# Reading the Site Around a Tail Valine: A Nanobody Against a Sulfur Carrier

## The Site

Near the very end of this target's chain sits a valine, a small greasy side chain among serines. It is the most distinctive residue of the site, because several parts of the binder converge on it. The target is the molybdopterin synthase sulfur carrier subunit from Orbilia oligospora, and the binder is a nanobody, numbered here sequentially along its chain.

Target sequence: MASTFTVLYFASAHTYTGKSEDAVPGPMTVSKLFPYLEEKYPGFRKKVLGSCALSVNLDYVDLAEDSEREIQNGDEVGIIPPVSSG

Starting nanobody sequence: EVQLLESGGGLVQAGDSLRLSCAASGRTSHILIVGWFRQAPGKEREFVAAILWFNGSTYYADSVKGRFTISRDNAKNTVYLQMNSLKPEDTAIYYCAAIGAGDSDVVSGLDDYNYWGQGTQVTVSS

Here is the predicted structure of the unmutated complex.
Amino acid sequence: MASTFTVLYFASAHTYTGKSEDAVPGPMTVSKLFPYLEEKYPGFRKKVLGSCALSVNLDYVDLAEDSEREIQNGDEVGIIPPVSSG
Amino acid sequence: EVQLLESGGGLVQAGDSLRLSCAASGRTSHILIVGWFRQAPGKEREFVAAILWFNGSTYYADSVKGRFTISRDNAKNTVYLQMNSLKPEDTAIYYCAAIGAGDSDVVSGLDDYNYWGQGTQVTVSS
């Protein structure tokens, strides 16, 4: 059984972390993910995560409404900052 | 690694419709944006349309707004470009492209797209 889930960093999230992905020990609720990432990357919440969309297995997740949704090991979580139209 | 394969090109008359497909394979969870670009003979490759992989938000070049529609089918990992009211100036090789995980986030930015298909020819006769 997998012991981690994958976090994928797009755009400015990639820039801030210096990585395309992390393996994160799970399971973990959505409400615990951003504090976990902040501890790993100080300043991340203020500089990046505050404006990001979140996906779990390509499904949009609303942090205010889905905070107790549990991310399972083997899941893929996308950290998706705003994109630029040019 | 992501691979892209275009299909659906051909020869049509002005005013006709044509639908292009772009099938994605490989690590498709790494896709942020899928877009279509086109290149007419003697011209630079130009942005046509793009769609965000995760939520389906769409973006269009001004020259195709109202005539072209980009859409996706996540179950098939496929993006479509529906081209209506085709004009001779739409004649070009059409390329599917993707922005993946990484720094890139400019929807219309040719240099931000890291994955490219081989292209499919669309010819619109008068």
């Amino acid at each position: 059984m997998a012991s981690t889930f994958t976090v994928l960093y797009f755009a400015s999230a990639h820039t801030y972390t210096g990585k395309s992905e992390d393996a994160v020990p799970g399971p973990m609720t959505v409400s615990k993910l951003f504090p976990y990432l902040e501890e790993k990357y100080p300043g991340f919440r203020k500089k990046v995560l505050g404006s990001c969309a979140l996906s779990v297995n390509l499904d949009y997740v609303d942090l205010a409404e889905d905070s107790e949704r549990e991310i399972q090991n083997g899941d893929e979580v996308g950290i998706i900052p705003p994109v630029s139209s040019g | 690694e992501v691979q892209l394969l275009e299909s659906g090109g051909g020869l049509v008359q002005a005013g006709d419709s044509l639908r292009l497909s772009c099938a994605a394979s490989g690590r498709t969870s790494h896709i942020l944006i899928v877009g279509w670009f086109r290149q007419a003979p003697g011209k630079e490759r130009e942005f046509v349309a793009a769609i965000l992989w995760f939520n389906g938000s769409t973006y269009y070049a001004d020259s195709v707004k109202g005539r072209f529609t980009i859409s996706r089918d996540n179950a098939k990992n496929t993006v479509y470009l529906q081209m209506n009211s085709l004009k001779p100036e739409d004649t070009a090789i059409y390329y599917c492209a993707a922005i993946g995980a990484g720094d890139s986030d400019v929807v219309s930015g040719l240099d931000d797209y890291n994955y490219w298909g081989q292209g499919t020819q669309v010819t619109v006769s008068s």

The valine is Val83 of the target. In the starting design it is touched by the binder's Leu32 and Ile33 in CDR1, Leu52 in CDR2, and Asp105 and Val107 in CDR3. Nearby, the target offers nonpolar Leu8 and Phe10, and acidic Glu21 and Glu76.

Every structure and every verdict below is a computer prediction, judged at the modelled interface; nothing has been measured.

## Phe10 and Leu8, Facing CDR1

Problem: The first variant carries Leu32Trp in CDR1 and Ala101Ser in CDR3. In the starting design, Leu32 packs against the target's Phe10 and Val83, while Ala101 rests on Phe10. How does the pair fare?

Solution: The variant is disfavored by the calculation, and the starting design remains the best design so far. The model finds no placement it trusts, so new contacts can't be read. One possible reason is that serine puts a polar group against nonpolar Phe10, but the two substitutions can't be separated.

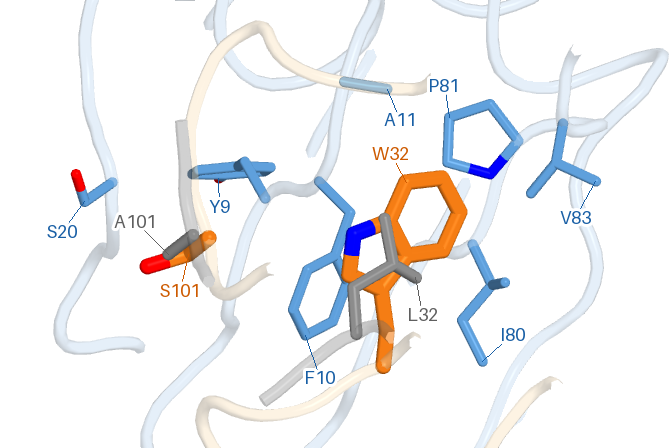
Leu32Trp and Ala101Ser, with the old side chains in gray, the new ones in orange, and target residues including Phe10 and Val83 in blue. Throughout, dashed lines are the polar contacts of just the one model drawn; only those that persist from model to model count as bonds in the text.

Problem: His30Trp changes one CDR1 residue. His30 lies against the target's Leu8. What does a tryptophan do there?

Solution: It is predicted to improve binding, and it is carried forward. Trp30 still packs on Leu8 and also reaches the target's Ser20, while the binder's Ser29 now packs on Glu76. Probably the larger, less polar side chain suits Leu8 better than histidine does.

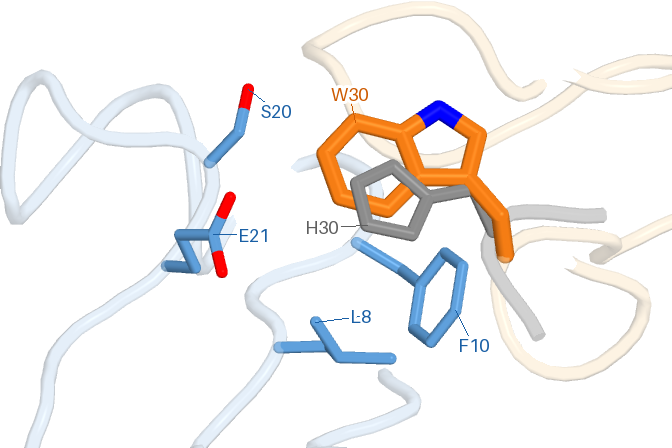
His30Trp beside the target's Leu8, Phe10, Ser20 and Glu21.

Problem: The next variant combines Leu32Val in CDR1 with Phe54Tyr in CDR2. Leu32 covers the target's Phe10 and Val83; Phe54 packs on Ile80. Does the nonpolar surface accept both?

Solution: Predicted binding is much weaker, so neither substitution is kept. The nanobody's position becomes uncertain in the model, leaving no reliable new contacts. Valine is smaller than leucine and tyrosine adds a polar hydroxyl, so either could plausibly be at fault; the variant doesn't say which.

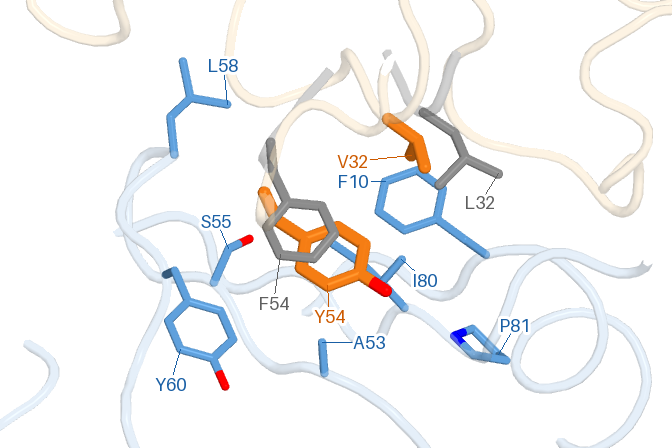
Phe54Tyr and Leu32Val, with target residues including Phe10, Ile80 and Tyr60.

## Ser85, Glu21 and the Chain End

Problem: Tyr59Lys falls in CDR2, where Tyr59 packs against the target's Ser85. Can a long, charged side chain take over?

Solution: The substitution is predicted to be severely damaging, and Tyr59 stays. The model no longer settles on a dependable pose. The likely loss is the aromatic ring, which lysine replaces with a flexible, positively charged chain.

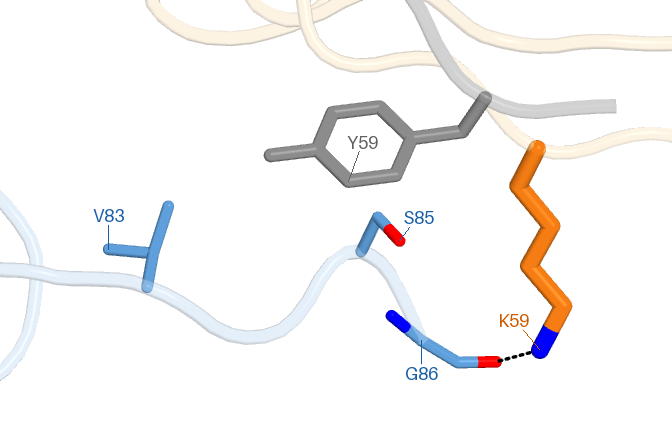
Tyr59Lys near the target's Val83, Ser85 and Gly86.

Problem: Arg27His is a CDR1 substitution. In the best design so far, Arg27 forms salt bridges with both Glu21 and Glu76 of the target. Is histidine an adequate stand-in?

Solution: The variant is predicted to bind more weakly, and arginine is retained. His27 holds no lasting contact with the target. Elsewhere, Ser29 gains packing on Leu58 and Gly102 a backbone-to-backbone hydrogen bond with Tyr9, but Val107 leaves Val83 and Ser108 loses its side-chain hydrogen bond to the backbone of Ser85. Histidine is mostly uncharged at neutral pH, which probably makes it a poorer partner for two acids.

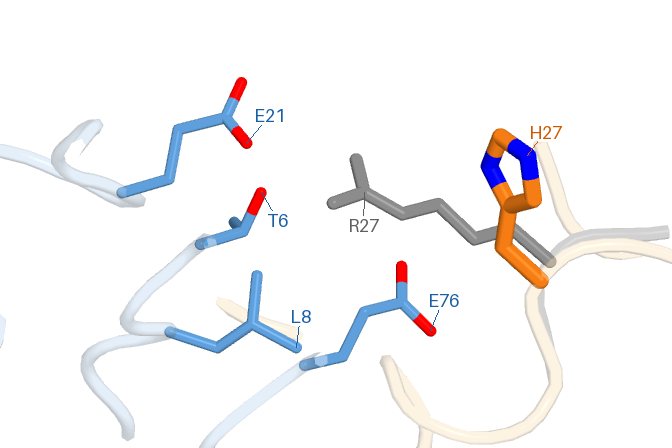
Arg27His facing the target's Glu21 and Glu76, with Thr6 and Leu8 also drawn.

Problem: Four substitutions arrive together: Ile33Val in CDR1, and Ser104Leu, Asp105Thr and Ser108Leu in CDR3. Ile33 packs on the target's Val83. Ser104 only grazes Ala11. Asp105 packs on Ala11 and Val83 and pairs backbone to backbone with Ser84. The side chain of Ser108 hydrogen-bonds to the backbone of Ser85. What becomes of the group?

Solution: It is strongly disfavored by the calculation, and none of the four is adopted. No trustworthy interface emerges to compare. Leucine at 108 can't make serine's side-chain hydrogen bond, which may contribute, but the blame can't be divided among four changes.

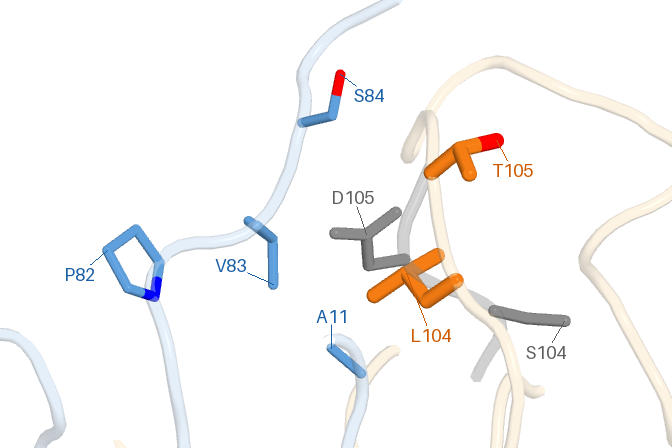
Asp105Thr and Ser104Leu, with the variant laid onto the earlier design's pose near the target's Ala11, Pro82, Val83 and Ser84.

Problem: Tyr59Asn returns to the CDR2 position that packs on the target's Ser85, this time with a small, uncharged side chain. Does that serve?

Solution: Predicted binding is weaker, though the drop is smaller than with lysine, and tyrosine remains. Asn59 keeps only a faint touch on Ser85. Losing the large aromatic ring is the probable cause, and it fits both substitutions tried here.

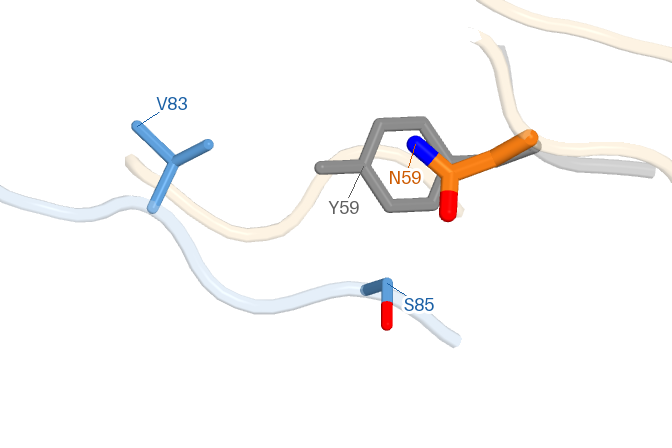
Tyr59Asn beside the target's Val83 and Ser85.

Problem: Another group of four joins Arg27Gly and Ile33Trp in CDR1 to Gly102Leu and Asp103Leu in CDR3. Arg27 has its salt bridges to Glu21 and Glu76, and Ile33 packs on Val83. Gly102 shares a backbone-to-backbone hydrogen bond with Ala11, and Asp103 lightly touches Ala11, His14 and Thr15. How does the variant compare?

Solution: It is predicted to bind far more weakly, and the best design so far is unchanged. The modelled pose is too uncertain to interpret. Glycine has no side chain with which to form Arg27's salt bridges, a likely part of the loss, but the other three effects remain tangled with it.

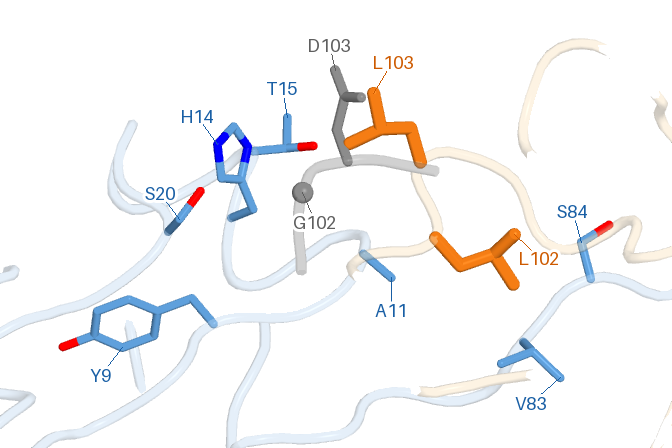
Gly102Leu and Asp103Leu, with the variant laid onto the earlier design's pose near target residues including Ala11, His14 and Thr15.

## Between Phe10 and Val83

Problem: Ala101Leu enlarges a CDR3 side chain that packs on the target's Phe10. Is the extra bulk useful?

Solution: The substitution is predicted to be advantageous and becomes part of the best design so far. Leu101 packs on both Leu8 and Phe10. Asp103 now hydrogen-bonds to His14 and to both the side chain and backbone of Thr15. In exchange, Arg27 loses its salt bridge with Glu21, Ser29 its packing on Glu76, and Trp30 its contact with Ser20. The gain plausibly comes from more nonpolar surface meeting nonpolar neighbors.

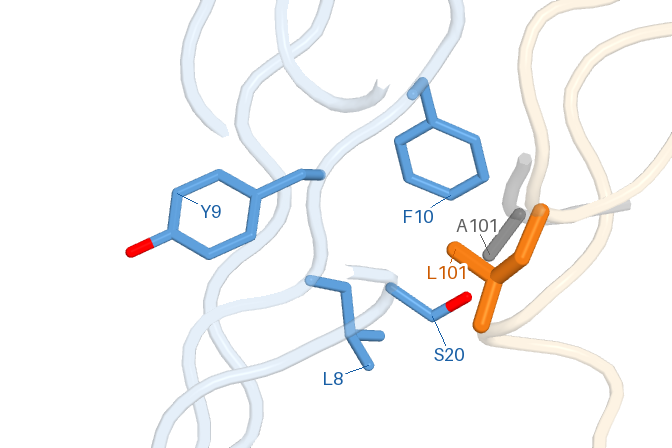
Ala101Leu among the target's Leu8, Tyr9, Phe10 and Ser20.

Problem: Ile33Lys replaces a CDR1 residue that packs on the target's Val83. What follows from placing a positive charge there?

Solution: Predicted binding is much weaker, and Ile33 is kept. The model can't place the variant with confidence. A charged group beside a nonpolar valine is the probable trouble.

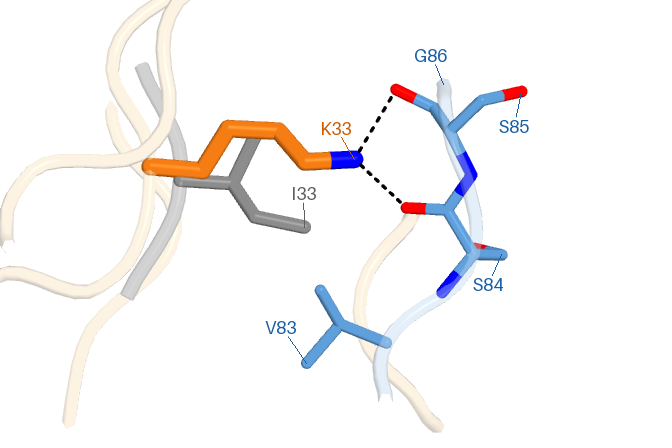
Ile33Lys near the target's Val83, Ser84, Ser85 and Gly86.

Problem: This variant has Trp30Ile and Leu32Phe in CDR1, Asn55Ala in CDR2 and Val106Thr in CDR3. Trp30 packs on the target's Leu8, Leu32 on Phe10 and Val83, and Asn55 on Tyr60; Val106 makes slight contact with Ser84 and Gly86. Where does the combination land?

Solution: It is favored by the calculation, and all four substitutions are carried forward. Phe32 spreads over Phe10, Ala11, Ile80, Pro81 and Val83. Ile30 lightly meets Leu8 and Phe10, while Ala55 and Thr106 keep their predecessors' contacts. Arg27 regains Glu21, but Asp105 no longer packs on Ala11 or Val83. Phenylalanine's larger nonpolar surface may help, yet no single change can claim the credit.

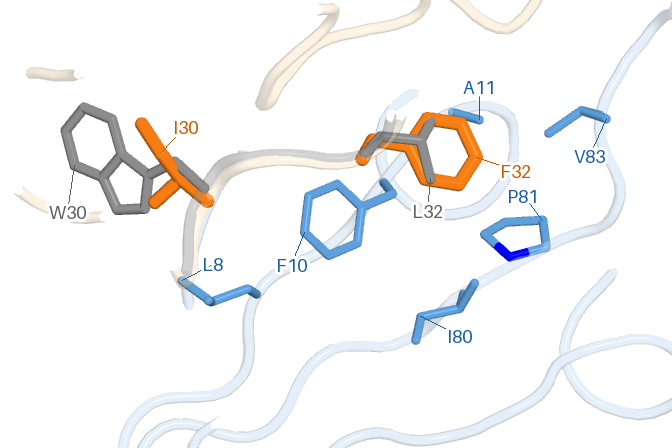
Leu32Phe and Trp30Ile, with target residues including Leu8, Phe10, Ile80 and Val83.

Problem: Ile30Trp, Ala55Met, Gly100Trp and Leu101Tyr now come as a set across all three CDRs. Ile30 and Gly100 have light contacts, the first with the target's Leu8 and Phe10, the second with Phe10 alone. Ala55 packs on Tyr60, and Leu101 on Leu8, Phe10 and Ser20. Is there room for the set?

Solution: The set is predicted to be highly damaging, and all four substitutions are dropped. The model gives no reliable arrangement. Crowding is a reasonable guess, since every new side chain is bulkier, but the contacts can't confirm it or single out a culprit.

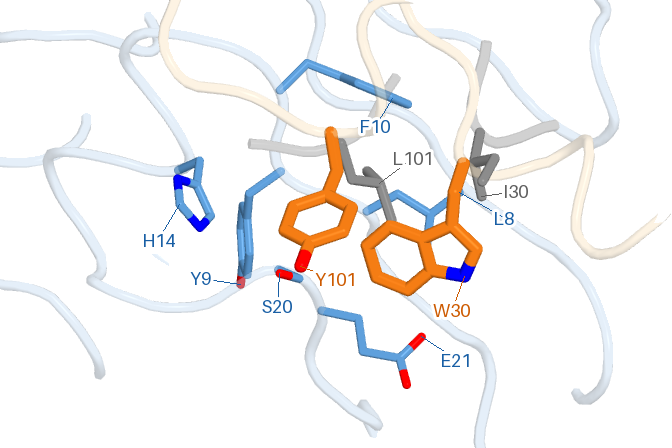
Leu101Tyr and Ile30Trp, with target residues including Leu8, Phe10, His14 and Ser20.

## From Glu76 to Ser84

Problem: Two CDR1 substitutions, Ser29Thr and Phe32Leu, are made together. Ser29 hydrogen-bonds to the target's Glu76, and Phe32 covers Phe10, Ala11, Ile80, Pro81 and Val83. What is the net effect?

Solution: The variant is predicted to bind more tightly, and both changes are adopted. Thr29 keeps the hydrogen bond and adds packing on Asn57 and Leu58; Leu32 returns to Phe10 and Val83 alone. Asp105 again packs on Ala11, while Phe54 leaves Phe10, Tyr59 leaves Val83, and Ser108 loses its hydrogen bond to the backbone of Ser85. Threonine's extra methyl group may explain some of the gain, though the pair isn't separated.

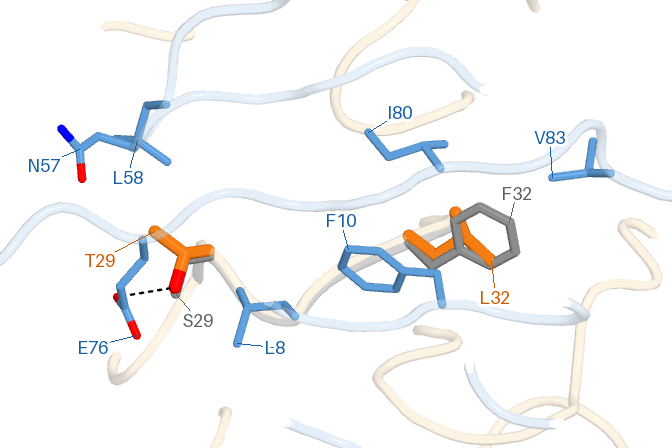
Phe32Leu and Ser29Thr, with target residues including Phe10, Leu58, Glu76 and Val83.

Problem: Ile30Met exchanges one nonpolar CDR1 side chain for another where Ile30 makes light contact with the target's Leu8 and Phe10. Does the shape matter?

Solution: The substitution is predicted to be tolerated, with essentially no change, and isoleucine stays. Met30 has the same light contacts, as might be expected of a similarly nonpolar side chain.

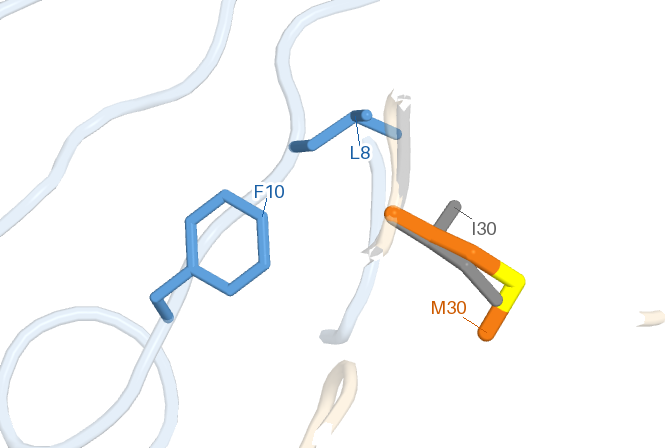
Ile30Met beside the target's Leu8 and Phe10.

Problem: Arg27His reappears, now with Gly102Thr in CDR3. Arg27 bridges the target's Glu21 and Glu76, and Gly102 hydrogen-bonds backbone to backbone with Ala11. What happens to the pair?

Solution: It is strongly disfavored by the calculation, and both original residues stay. The predicted pose is not dependable. Weakened charge pairing at 27 again offers a likely partial reason; the share due to threonine is unknown.

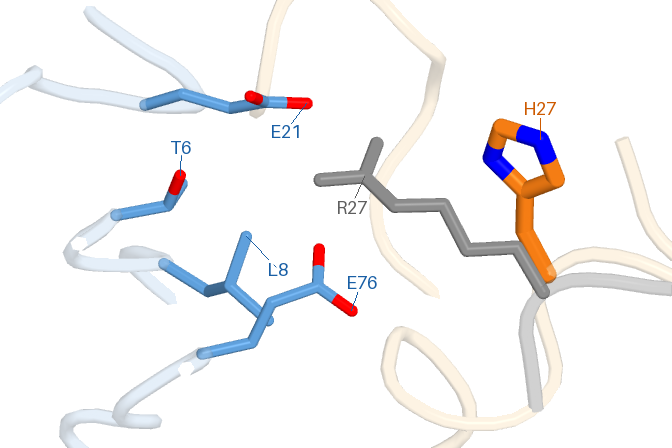
Arg27His, with the variant laid onto the earlier design's pose near the target's Thr6, Leu8, Glu21 and Glu76.

Problem: Val107Ile adds a little bulk in CDR3. Val107 packs on the target's Val83 and Ser85 and pairs backbone to backbone with Ser84. Is anything gained?

Solution: Predicted binding is practically unchanged, so valine remains. Ile107 keeps those contacts and also packs on Ser84, but Tyr59 gives up its packing on Ser85. The two differences may offset each other.

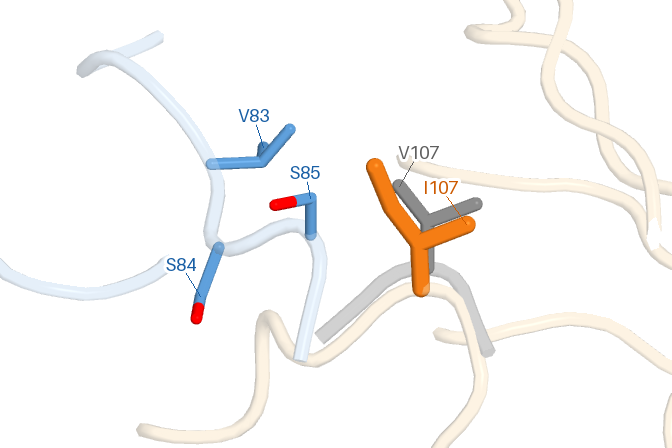
Val107Ile near the target's Val83, Ser84 and Ser85.

## What This Target Wants from a Binder

The overall best design carries Ser29Thr, His30Ile, Asn55Ala, Ala101Leu and Val106Thr relative to the start, and is predicted to bind far more tightly than it.

Final nanobody sequence: EVQLLESGGGLVQAGDSLRLSCAASGRTTIILIVGWFRQAPGKEREFVAAILWFAGSTYYADSVKGRFTISRDNAKNTVYLQMNSLKPEDTAIYYCAAIGLGDSDTVSGLDDYNYWGQGTQVTVSS

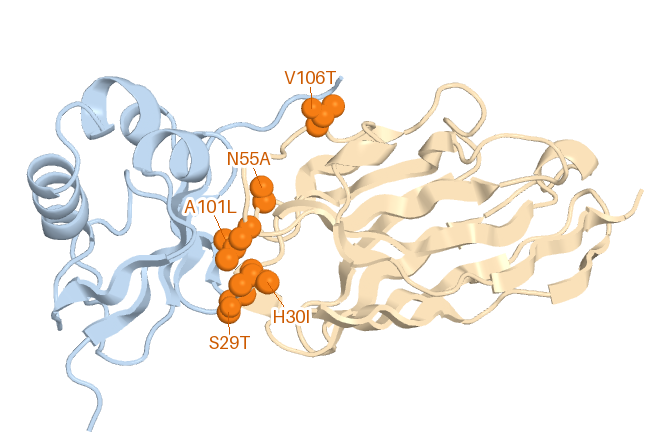
The whole final complex, with the target in pale blue, the binder in pale orange, and side chains that differ from the start as orange spheres.

The predictions favor a nonpolar center with charged and polar contacts around it. For Val83 and Phe10, they favor nonpolar binder side chains at 32 and 33. Lysine at 33 is clearly disfavored; at 32, both leucine and phenylalanine occur in favored designs, always alongside other changes. Leucine at 101 suits Leu8 and Phe10 better than alanine. Position 30 also prefers a nonpolar residue to histidine, but isoleucine and methionine look interchangeable.

Arginine at 27 is the choice for Glu21 and Glu76, since histidine alone weakens the prediction. Threonine at 29 pairs a hydrogen bond to Glu76 with packing on Leu58, though its benefit was never isolated. Tyrosine at 59 is worth keeping beside Ser85: both lysine and asparagine do worse.

In CDR3, Gly102 and Asp105 supply backbone hydrogen bonds to Ala11 and Ser84, and Asp103 reaches His14 and Thr15. Changes at these three positions appear only in disfavored groups, so caution is sensible but the individual effects are unknown. Position 107 accepts valine or isoleucine. The alanine at 55 and threonine at 106 came in with other changes and leave their contacts much as before, so their own value remains open.

Above all, the predictions advise against placing charge on Val83, giving up the arginine that faces the two glutamates, or adding several bulky side chains at once.